This target is the leucine-rich repeat N-terminal plant-type domain-containing protein of Hibiscus trionum, shown here as a stretch that may be only one domain of it. Domains of this family are commonly found at the start of the extracellular part of plant receptor kinases. Target sequence: MANIFLNSALLVIIHFSVSTFSVKSTTILTDQLALLAFKDNIIHDSENVLTTNWSASFPVCNWFGVSCGSKHRRVAALNLTGLQLVGTLPPHLGNLSFLSLLSVRYNRFHGRLKIDKD

The site is a short target strand, Leu101 to Ser103, with the loops on either side of it, from Leu89 to Leu99 and from Val104 to Ile115. It mixes greasy side chains (Leu89, Leu93, Leu99, Leu101, Leu102) with polar and charged ones, notably Arg105 and Arg112. This document describes computer predictions throughout: structures and outcomes alike are calculated, and no assay has tested whether any design binds.

The binder is a minibinder of 66 residues. Starting sequence: SVSKKLKIIIDADEKNGLFEKSDEEALLVLKDLYGIDPDDENVVADSIERDPETGQVTFRLSFLDD

Predicted structure:
């Protein structure tokens, strides 16, 4: 009993913690990580809008250009119109499971196959 | 079946040529921009709206889950 139930109780606690991290469900943290990955693909942000505003220190739903759904409270729209950003649109944006609107008008985003840094 | 719908709004410009391209070619431009495999048949353009007054192109996409 002791070695089975002690190991089972300890394994349940450890598995609960590990299983929680391994569960593929998405949350607002998933949305935050996707947007931070997008931020890392921006090579020029002349007004430092995303550089200063998109920080893990602030709630994602309050980030510039980010709108969350009123019920699910997940990122539903990303509107970056007119920021003169240069960079790429990484596949991590696909992790925004509730995203229904993406506007990147008046920016200079490029395709995934561009390797020339200059 | 459709698992997700997404509206993407981008600018047409001389480099991407979206006003001059067919819908099939325009979708390939979008796939390249978004990092989607050009042969991925699970991404379907429900409509591609070109607005010459604003210069914007609106892609209404459906993502298939099979």
């Amino acid at each position: 009993m002791a070695n089975i139930f002690l190991n089972s109780a300890l394994l349940v606690i450890i598995h609960f913690s590990v299983s929680t991290f391994s569960v593929k469900s998405t949350t607002i943290l998933t949305d935050q990580l996707a947007l931070l990955a997008f931020k890392d693909n921006i090579i020029h942000d002349s007004e430092n809008v995303l550089t200063t505003n998109w920080s893990a220190s602030f709630p994602v739903c309050n980030w510039f250009g980010v709108s969350c759904g009123s019920k699910h409270r997940r990122v539903a729209a990303l509107n970056l119109t007119g920021l003169q950003l240069v960079g790429t649109l990484p596949p991590h944006l696909g992790n925004l499971s509730f995203l229904s609107l993406l506007s990147v008008r008046y920016n200079r985003f490029h395709g995934r196959l561009k390797i020339d840094k200059d | 079946s459709v698992s997700k719908k997404l509206k993407i709004i981008i600018d047409a410009d001389e480099k991407n040529g979206l006003f001059e391209k067919s819908d099939e070619e325009a979708l390939l431009v979008l796939k390249d921009l978004y990092g989607i495999d050009p042969d991925d048949e699970n991404v379907v353009a429900d409509s591609i709206e070109r607005d010459p007054e604003t210069g914007q192109v609106t892609f209404r996409l459906s993502f298939l889950d099979d």

In its modelled complex, the binder's first strand lies along the target strand, with backbone hydrogen bonds from Lys7 and Ile9. Asp11 forms a salt bridge with target Arg105, and Gln56, on the binder's third strand, hydrogen-bonds to the same arginine. On the binder's first helix, Tyr34 rests against target Leu89. Each variant below changes the working design, meaning the best one so far.

What happens when the middle of the binder's first strand takes Ile8Pro and Ile9Asn together?

Result: The modelled interface deteriorates sharply, and the working design stays as it is. Before, Ile9 touches target Leu101, Ser103 and Arg105 and pairs through its backbone with Leu102 and Val104, while Ile8 makes only slight contact with Leu102. Afterwards the model finds no reliable placement. Proline lacks the backbone hydrogen a strand normally uses for pairing, which probably contributes, though the two replacements are not separated.

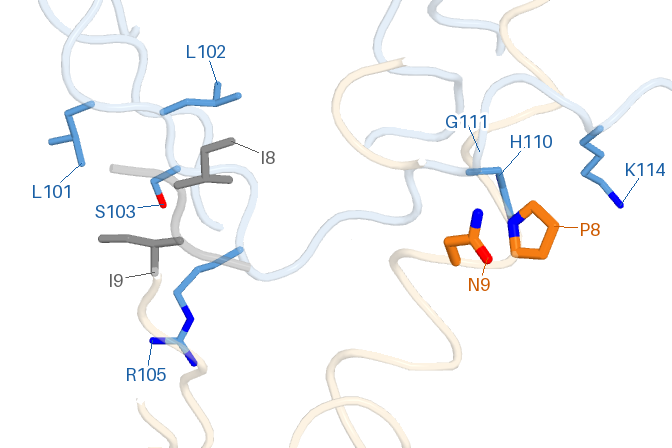
Ile8Pro and Ile9Asn, with the old side chains in gray, the new in orange and target residues including Leu101, Leu102, Ser103 and Arg105 in blue; the variant is laid onto the earlier design's pose. These views use one predicted model apiece and draw its polar contacts as dashes; the text counts only contacts that most of the models share.

How does the same strand respond to Lys5Tyr near its start and Asp11Glu at its end?

Result: Predicted binding is greatly reduced, and neither replacement is kept. In the working design Asp11 makes a salt bridge with target Arg105, and its side chain hydrogen-bonds to the backbone of Tyr106; Lys5 only grazes Leu99 and Ser100. The variant has no dependable pose. Glutamate keeps the charge but is longer, so the fit at Arg105 may depend on length, unless Tyr5 is the cause.

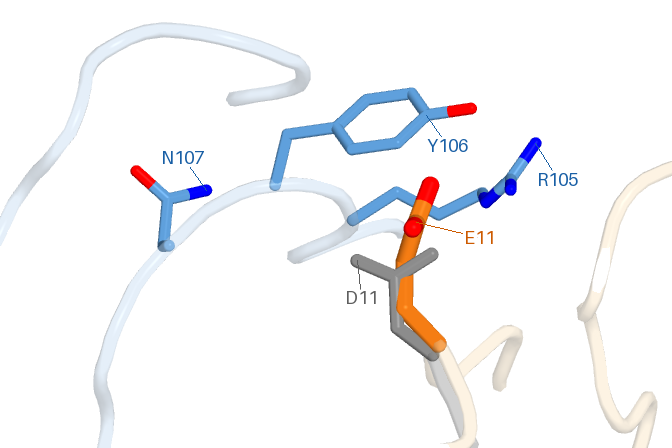
Asp11Glu beside target Arg105, Tyr106 and Asn107, with the variant laid onto the earlier design's pose.

What do Lys5Arg on the first strand and Tyr34Phe on the first helix do as a pair?

Result: This variant far outperforms its predecessor in silico, and both replacements enter the working design. Phe34 keeps the contact with target Leu89 and adds Leu102, while residue 5 still makes only light contact with Leu99 and Ser100. A backbone hydrogen bond from Gly35 to Arg112 disappears, evidently without spoiling the prediction. Losing the tyrosine hydroxyl probably suits these greasy neighbours, although Arg5 arrives at the same time.

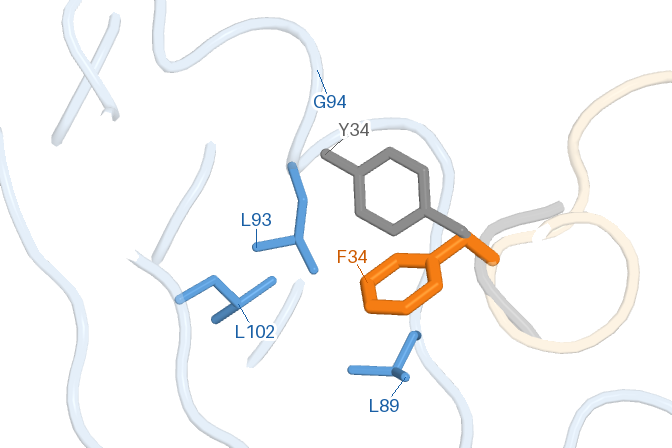
Tyr34Phe near target Leu89, Leu93, Gly94 and Leu102.

Can two neighbours on the helix change together, Leu33Phe and Phe34Gln?

Result: No; the modelled interface becomes far worse, and the working design is retained. Leu33 had rested on target Leu89, Phe109 and His110, but Phe33 touches only Gly111. Gln34 makes faint contact with Leu89 and Pro91, where Phe34 had covered Leu89 and Leu102. A polar glutamine is probably a poor substitute among leucines, but the larger side chain at 33 could matter as much.

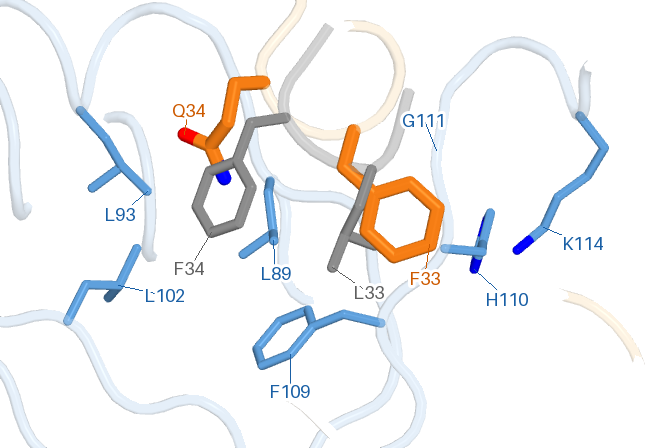
Leu33Phe and Phe34Gln, with target residues including Leu89, Leu102, Phe109, His110 and Gly111.

Back on the first strand, what follows from Ile9Phe with Ile10Ser?

Result: Predicted binding falls heavily, and both replacements are discarded. Ile9 had contacted target Leu101, Ser103 and Arg105 as well as pairing through its backbone, and Ile10 had rested on Val104. The variant gives no trustworthy arrangement in which to look for those contacts. Bulk at 9 and lost greasiness at 10 are both plausible causes, and this pairing cannot tell them apart.

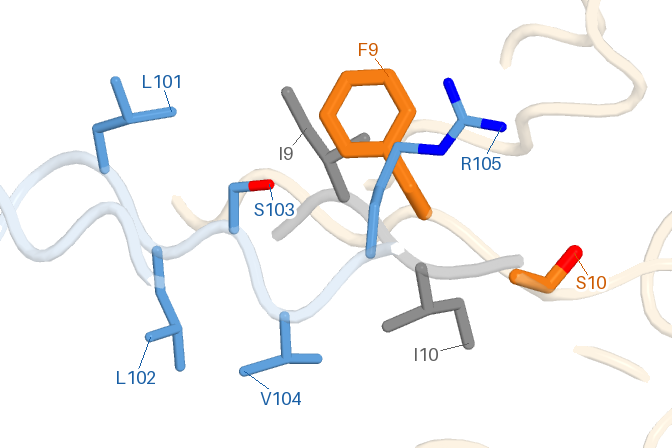
Ile9Phe and Ile10Ser near target Leu101, Leu102, Ser103, Val104 and Arg105, with the variant laid onto the earlier design's pose.

What if the helix takes Phe34Tyr, restoring the starting residue, while the strand takes Lys7Arg?

Result: The variant underperforms badly in silico, so Phe34 and Lys7 remain. The contacts do not explain this. Arg7 keeps the backbone pairing with target Ser100 and Leu102 and the contact with Leu101. Tyr34 touches Leu89, Leu93 and Leu102, one more residue than Phe34 does, and Asp32 gains contact with Leu113. The tyrosine hydroxyl may again be a burden beside leucines, but Arg7 is not ruled out.

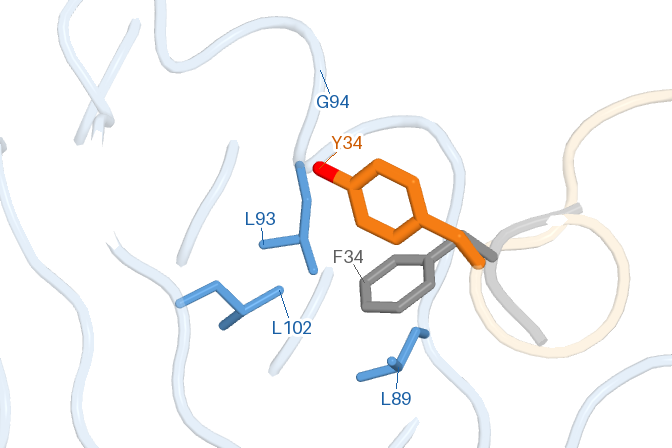
Phe34Tyr near target Leu89, Leu93, Gly94 and Leu102.

How does the working design take Lys4Gln at the start of the first strand and Gln56Glu on the third?

Result: The modelled interface improves, and both replacements are carried forward. The side chain of Gln4 hydrogen-bonds to the backbone of target Leu96, as Lys4 did, and also to that of Leu99, and it now rests on Ser97. Glu56 exchanges a hydrogen bond with Arg105 for a salt bridge. Opposite charges plausibly help there, but the gain belongs to the pair. Phe34 also picks up contact with Leu93.

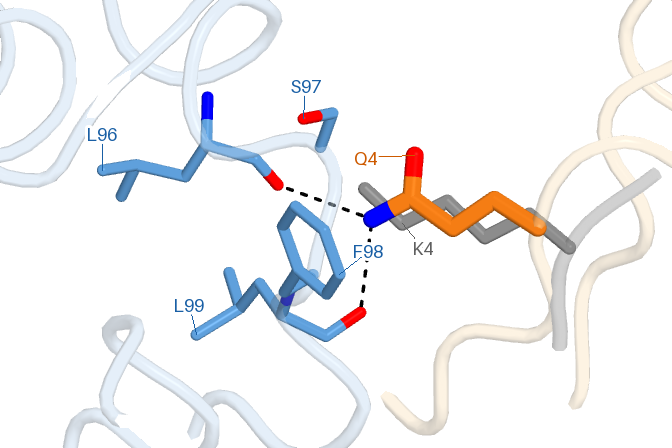
Lys4Gln near target Leu96, Ser97, Phe98 and Leu99.

Does the helix accept Leu33His together with Phe34Trp?

Result: Predicted binding is severely reduced, and the working design is unchanged. Leu33 had contacted target Leu89, Phe109 and His110, and Phe34 had contacted Leu89, Leu93 and Leu102. The variant leaves no reliable pose, so neither new side chain can be assigned a contact. Histidine is more polar than leucine, which may count against it here, but the larger Trp34 is an equal suspect.

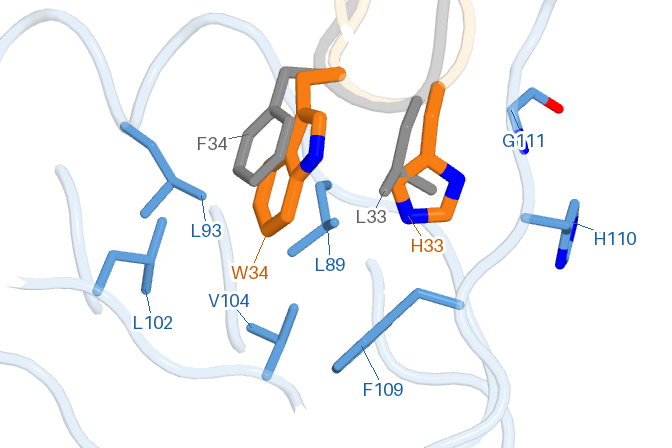
Leu33His and Phe34Trp, with target residues including Leu89, Leu93, Leu102, Phe109 and His110; the variant is laid onto the earlier design's pose.

What comes of Glu14Phe, in a binder loop, combined with Leu33Met on the helix?

Result: The modelled interface deteriorates greatly, and both replacements are dropped. Glu14 had no lasting target contact, whereas Phe14 reaches Leu89, Phe109, His110 and Gly111. Met33 keeps only Leu89, Phe34 loses its own contact with Leu89, and the binder shifts on the target. The new aromatic residue seems to take over surface that Leu33 had used, so added contacts need not mean a better interface.

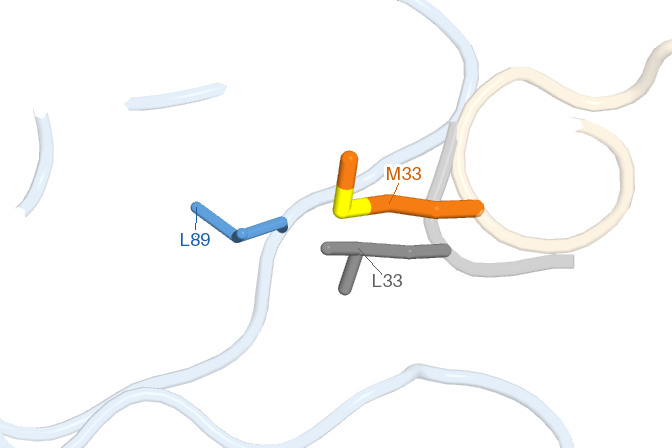
Leu33Met beside target Leu89, with the old binder laid onto the new pose.

What is the effect of Arg5Lys on the first strand with Glu41Pro in a loop?

Result: Predicted binding is essentially unchanged, so the working design keeps Arg5 and Glu41. Lysine, like arginine, makes only light contact with target Leu99 and Ser100, and residue 41 has no steady contact either way. Both side chains at position 5 are positively charged, which fits the flat outcome.

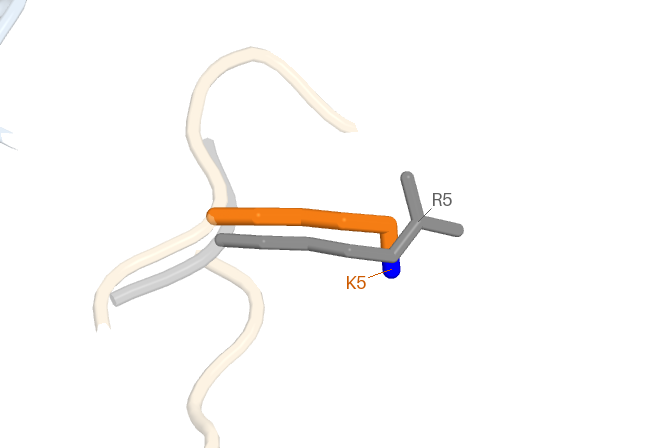
Arg5Lys, with no target residue close enough to be drawn.

And if position 5 becomes acidic, Arg5Asp, while the helix takes Asp32Trp?

Result: The variant does far worse in silico, and neither replacement survives. Arg5 had little contact to lose, but Asp32 had touched target Gly111 and Leu113, paired through its backbone with Arg112, and hydrogen-bonded through its side chain to the backbone of Leu113. No dependable pose remains. Losing an acidic side chain near Arg112 may hurt, though the charge reversal at 5 is a rival explanation.

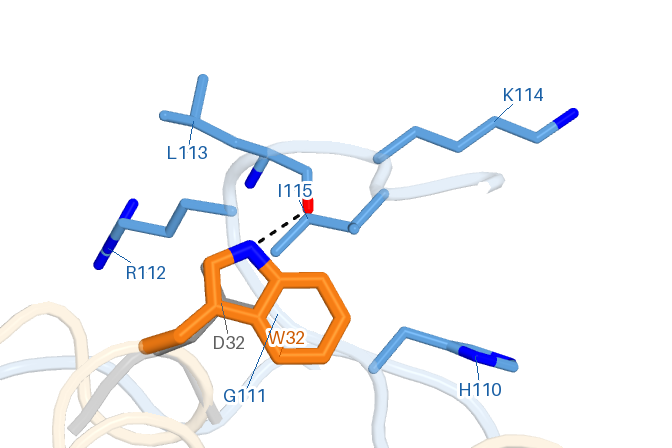
Asp32Trp, with target residues including Gly111, Arg112, Leu113 and Lys114.

Would shortening the side chain at the strand's start, Gln4Asn, work alongside Leu33Met?

Result: Predicted binding is much reduced, and the working design holds. Gln4 had hydrogen-bonded to the backbone of target Leu96 and Leu99 and rested on Ser97; Asn4 merely brushes all three. Met33 gives up contact with Phe109 and His110, leaving a backbone hydrogen bond with Leu89. Asparagine is shorter than glutamine and may not reach as well, but both positions lose contacts at once.

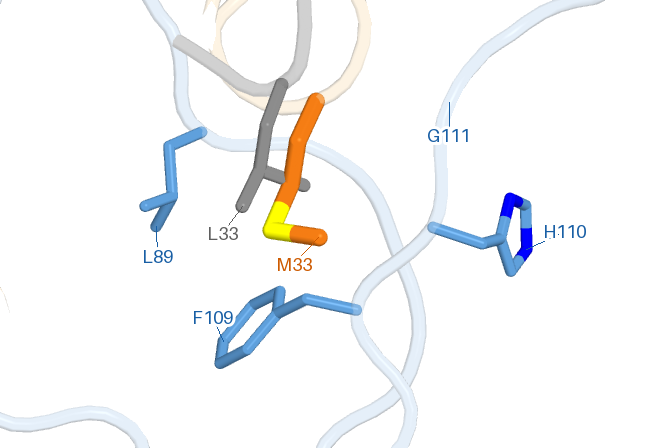
Leu33Met near target Leu89, Phe109, His110 and Gly111.

How does the first strand fare with two branched residues, Leu6Ile and Ile10Thr?

Result: The modelled interface is far poorer, and both replacements are rejected. Leu6 had rested on target Leu99, Ser100 and Leu101, but Ile6 has only weak contact with the first two. Thr10 touches Val104, Arg105 and Leu113 lightly. The binder shifts: Gln4 loses its hydrogen bond to Leu96, and a new salt bridge from Asp32 to Arg112 does not compensate. More polar threonine may weaken the contact at 10.

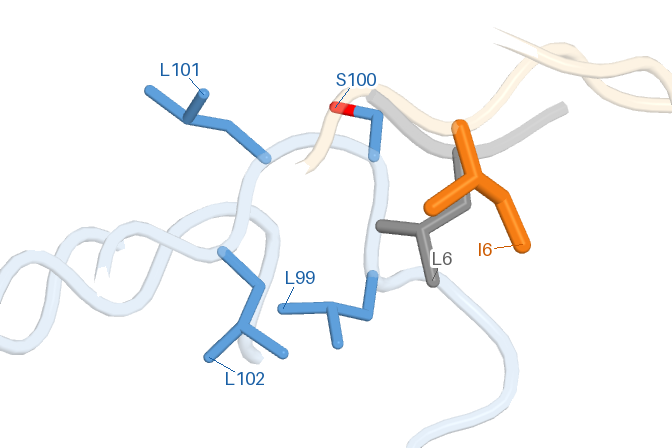
Leu6Ile near target Leu99, Ser100, Leu101 and Leu102.

What do Ile8Gln on the first strand and Glu56Asp on the third produce?

Result: Predicted binding drops steeply, and the working design is kept. Ile8 had rested on target Leu102, and Glu56 had held Arg105 in a salt bridge. The model offers no credible placement for the variant. Aspartate retains the charge but is shorter, while glutamine puts a polar group where a greasy one had been; either could be responsible.

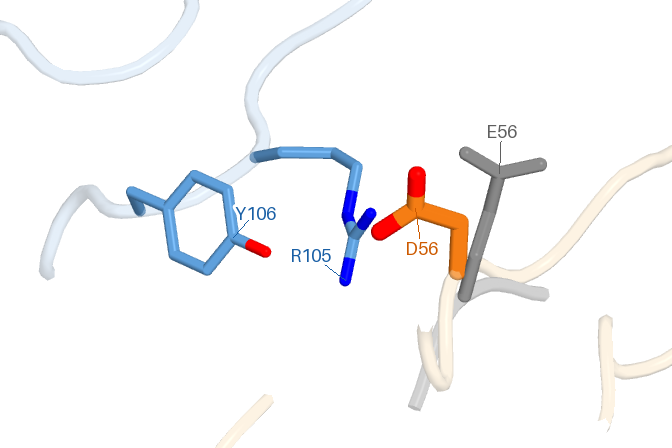
Glu56Asp near target Arg105 and Tyr106, with the variant laid onto the earlier design's pose.

Is a smaller greasy residue enough at position 8, as in Ile8Ala, with Glu14Gln in the loop?

Result: The variant falls far short in silico, and neither replacement is adopted. Ile8 had contacted target Leu102, and Glu14 had no steady contact. No reliable pose emerges. Alanine's small size probably leaves Leu102 poorly covered, although a contribution from Gln14 cannot be excluded.

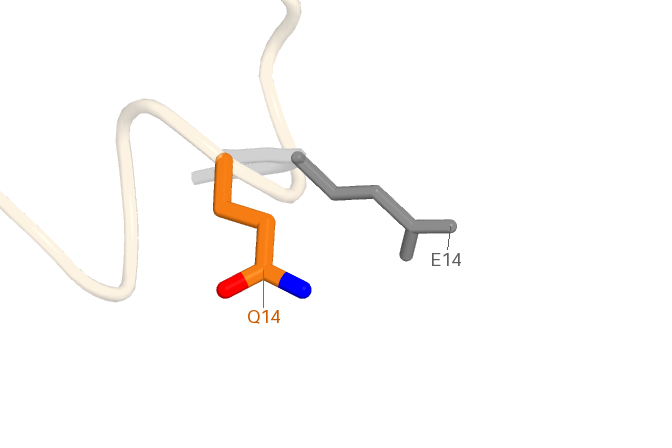
Glu14Gln, with no target residue close enough to be drawn and the variant laid onto the earlier design's pose.

What changes with two leucines, Ile9Leu on the first strand and Phe19Leu in a loop?

Result: Predicted binding is improved, and both leucines join the working design. Leu9 keeps its backbone pairing with target Leu102 and Val104 and its contacts with Ser103 and Arg105, but loses Leu101. Ile10 also loses Val104, and residue 19 has no steady contact before or after. The contacts therefore do not account for the gain, and the pair leaves its source open.

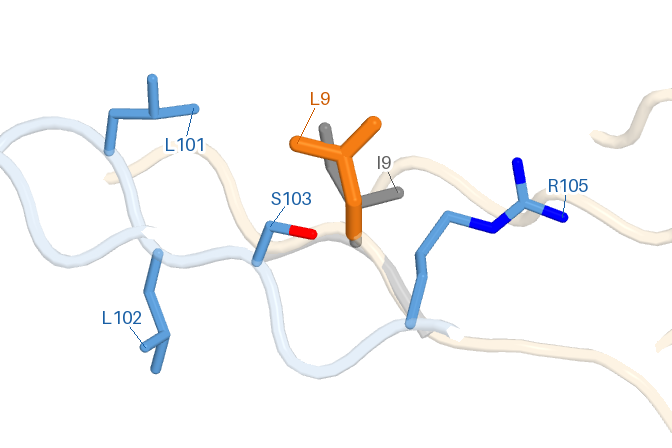
Ile9Leu near target Leu101, Leu102, Ser103 and Arg105.

Can the design do without an acid at the end of the strand and an aromatic on the helix, in Asp11Ser with Phe34Leu?

Result: The modelled interface collapses in quality, and the working design is untouched. Asp11 had formed a salt bridge with target Arg105 and a side-chain hydrogen bond to the backbone of Tyr106; Phe34 had contacted Leu89, Leu93 and Leu102. No dependable pose is left. Serine carries no charge to offer Arg105, a likely handicap, though the lost aromatic ring may matter too.

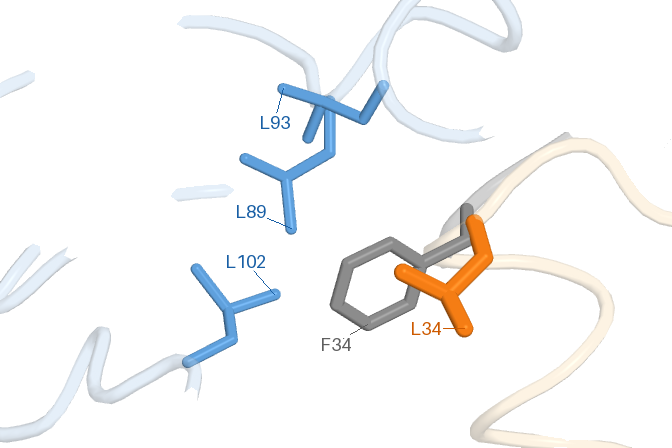
Phe34Leu near target Leu89, Leu93 and Leu102.

How much does the charge at position 56 count, when Glu56Gln comes with Lys15Asp in a loop?

Result: Predicted binding stays about level, so the working design retains Glu56 and Lys15. Gln56 replaces the salt bridge to target Arg105 with a hydrogen bond and keeps touching it. Residue 15 moves from a faint contact with Ile115 to a faint one with Lys114. Either polar partner seems able to serve Arg105 from position 56, unless Asp15 masks a small loss.

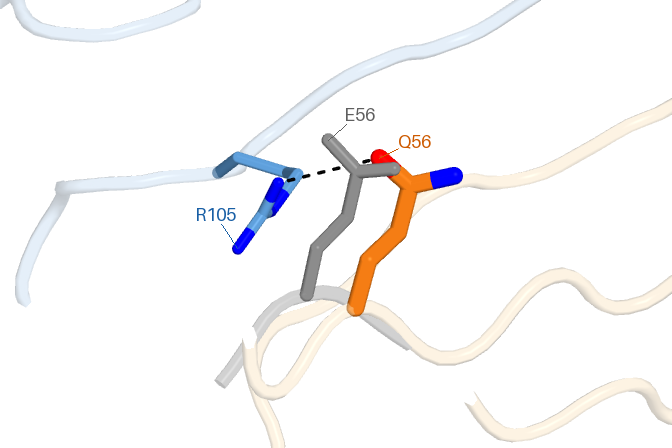
Glu56Gln beside target Arg105.

What do two larger aromatics do, Lys7Tyr on the first strand and Phe34Trp on the helix?

Result: Predicted binding is reduced, and the working design stands. Tyr7 keeps the backbone pairing with target Ser100 and Leu102 but loses contact with Leu101. Trp34 still meets Leu89 and Leu93 but not Leu102. Ile10 regains Val104, and Asp32 gains a salt bridge with Arg112, yet these do not rescue the prediction. Tryptophan may simply be too large at 34, with Tyr7 a possible partner in the loss.

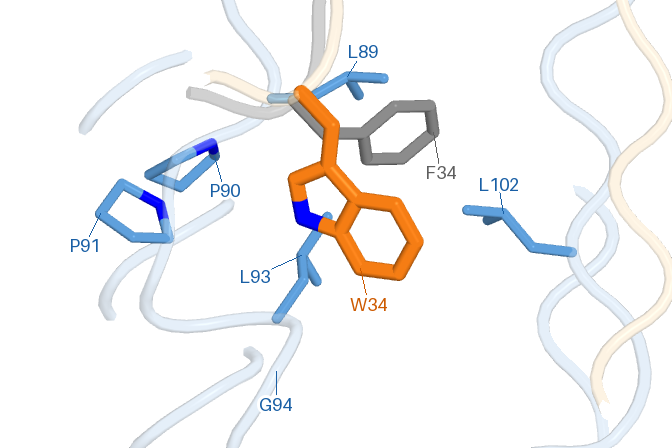
Phe34Trp, with target residues including Leu89, Pro91, Leu93 and Leu102.

The best design overall is therefore the one that gains Ile9Leu and Phe19Leu on top of Lys4Gln, Lys5Arg, Tyr34Phe and Gln56Glu. It is predicted to be far better than the start, with a confidently modelled interface. Final sequence: SVSQRLKILIDADEKNGLLEKSDEEALLVLKDLFGIDPDDENVVADSIERDPETGEVTFRLSFLDD

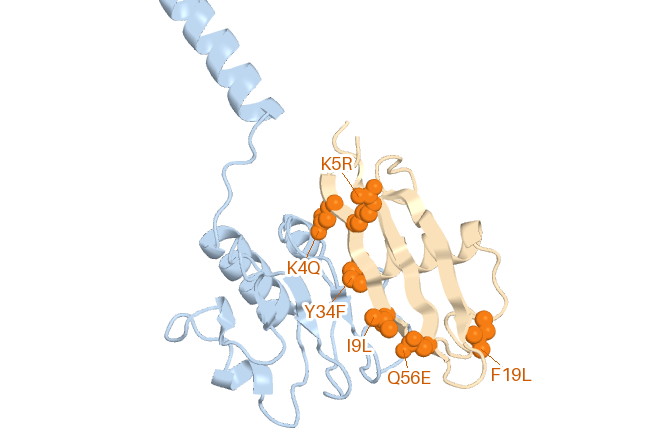
The whole final complex, with the target in pale blue, the binder in pale orange and the side chains that differ from the start as orange spheres.

What, then, does this target want from a binder? The predictions favor a first strand that pairs with the target strand through the backbones of residues 7 and 9. Along it, they favor leucine at 6, isoleucine at 8 and 10, and leucine at 9; proline, polar or undersized replacements at 8, and polar ones at 9 and 10, all appear in variants that fare much worse. Lysine at 7 is the safest choice seen. Glutamine at 4 suits the backbone of Leu96 and Leu99 better than asparagine appears to, and position 5 tolerates either arginine or lysine.

On the helix, leucine at 33 and phenylalanine at 34 should cover the greasy patch around Leu89, Leu93 and Leu102, with leucine also reaching Phe109 and His110. Every other residue tried at 33, and every departure from phenylalanine at 34, comes with a worse prediction. Aspartate at 32 is best left alone.

Arg105 wants an acid at 11, where aspartate is the only residue that holds up, and a partner at 56, where glutamate and glutamine both serve but aspartate looks doubtful. Bulky additions near Leu33's surface, such as phenylalanine at 14, are best avoided. Because the replacements come in pairs, these remain leanings about single positions, not proofs.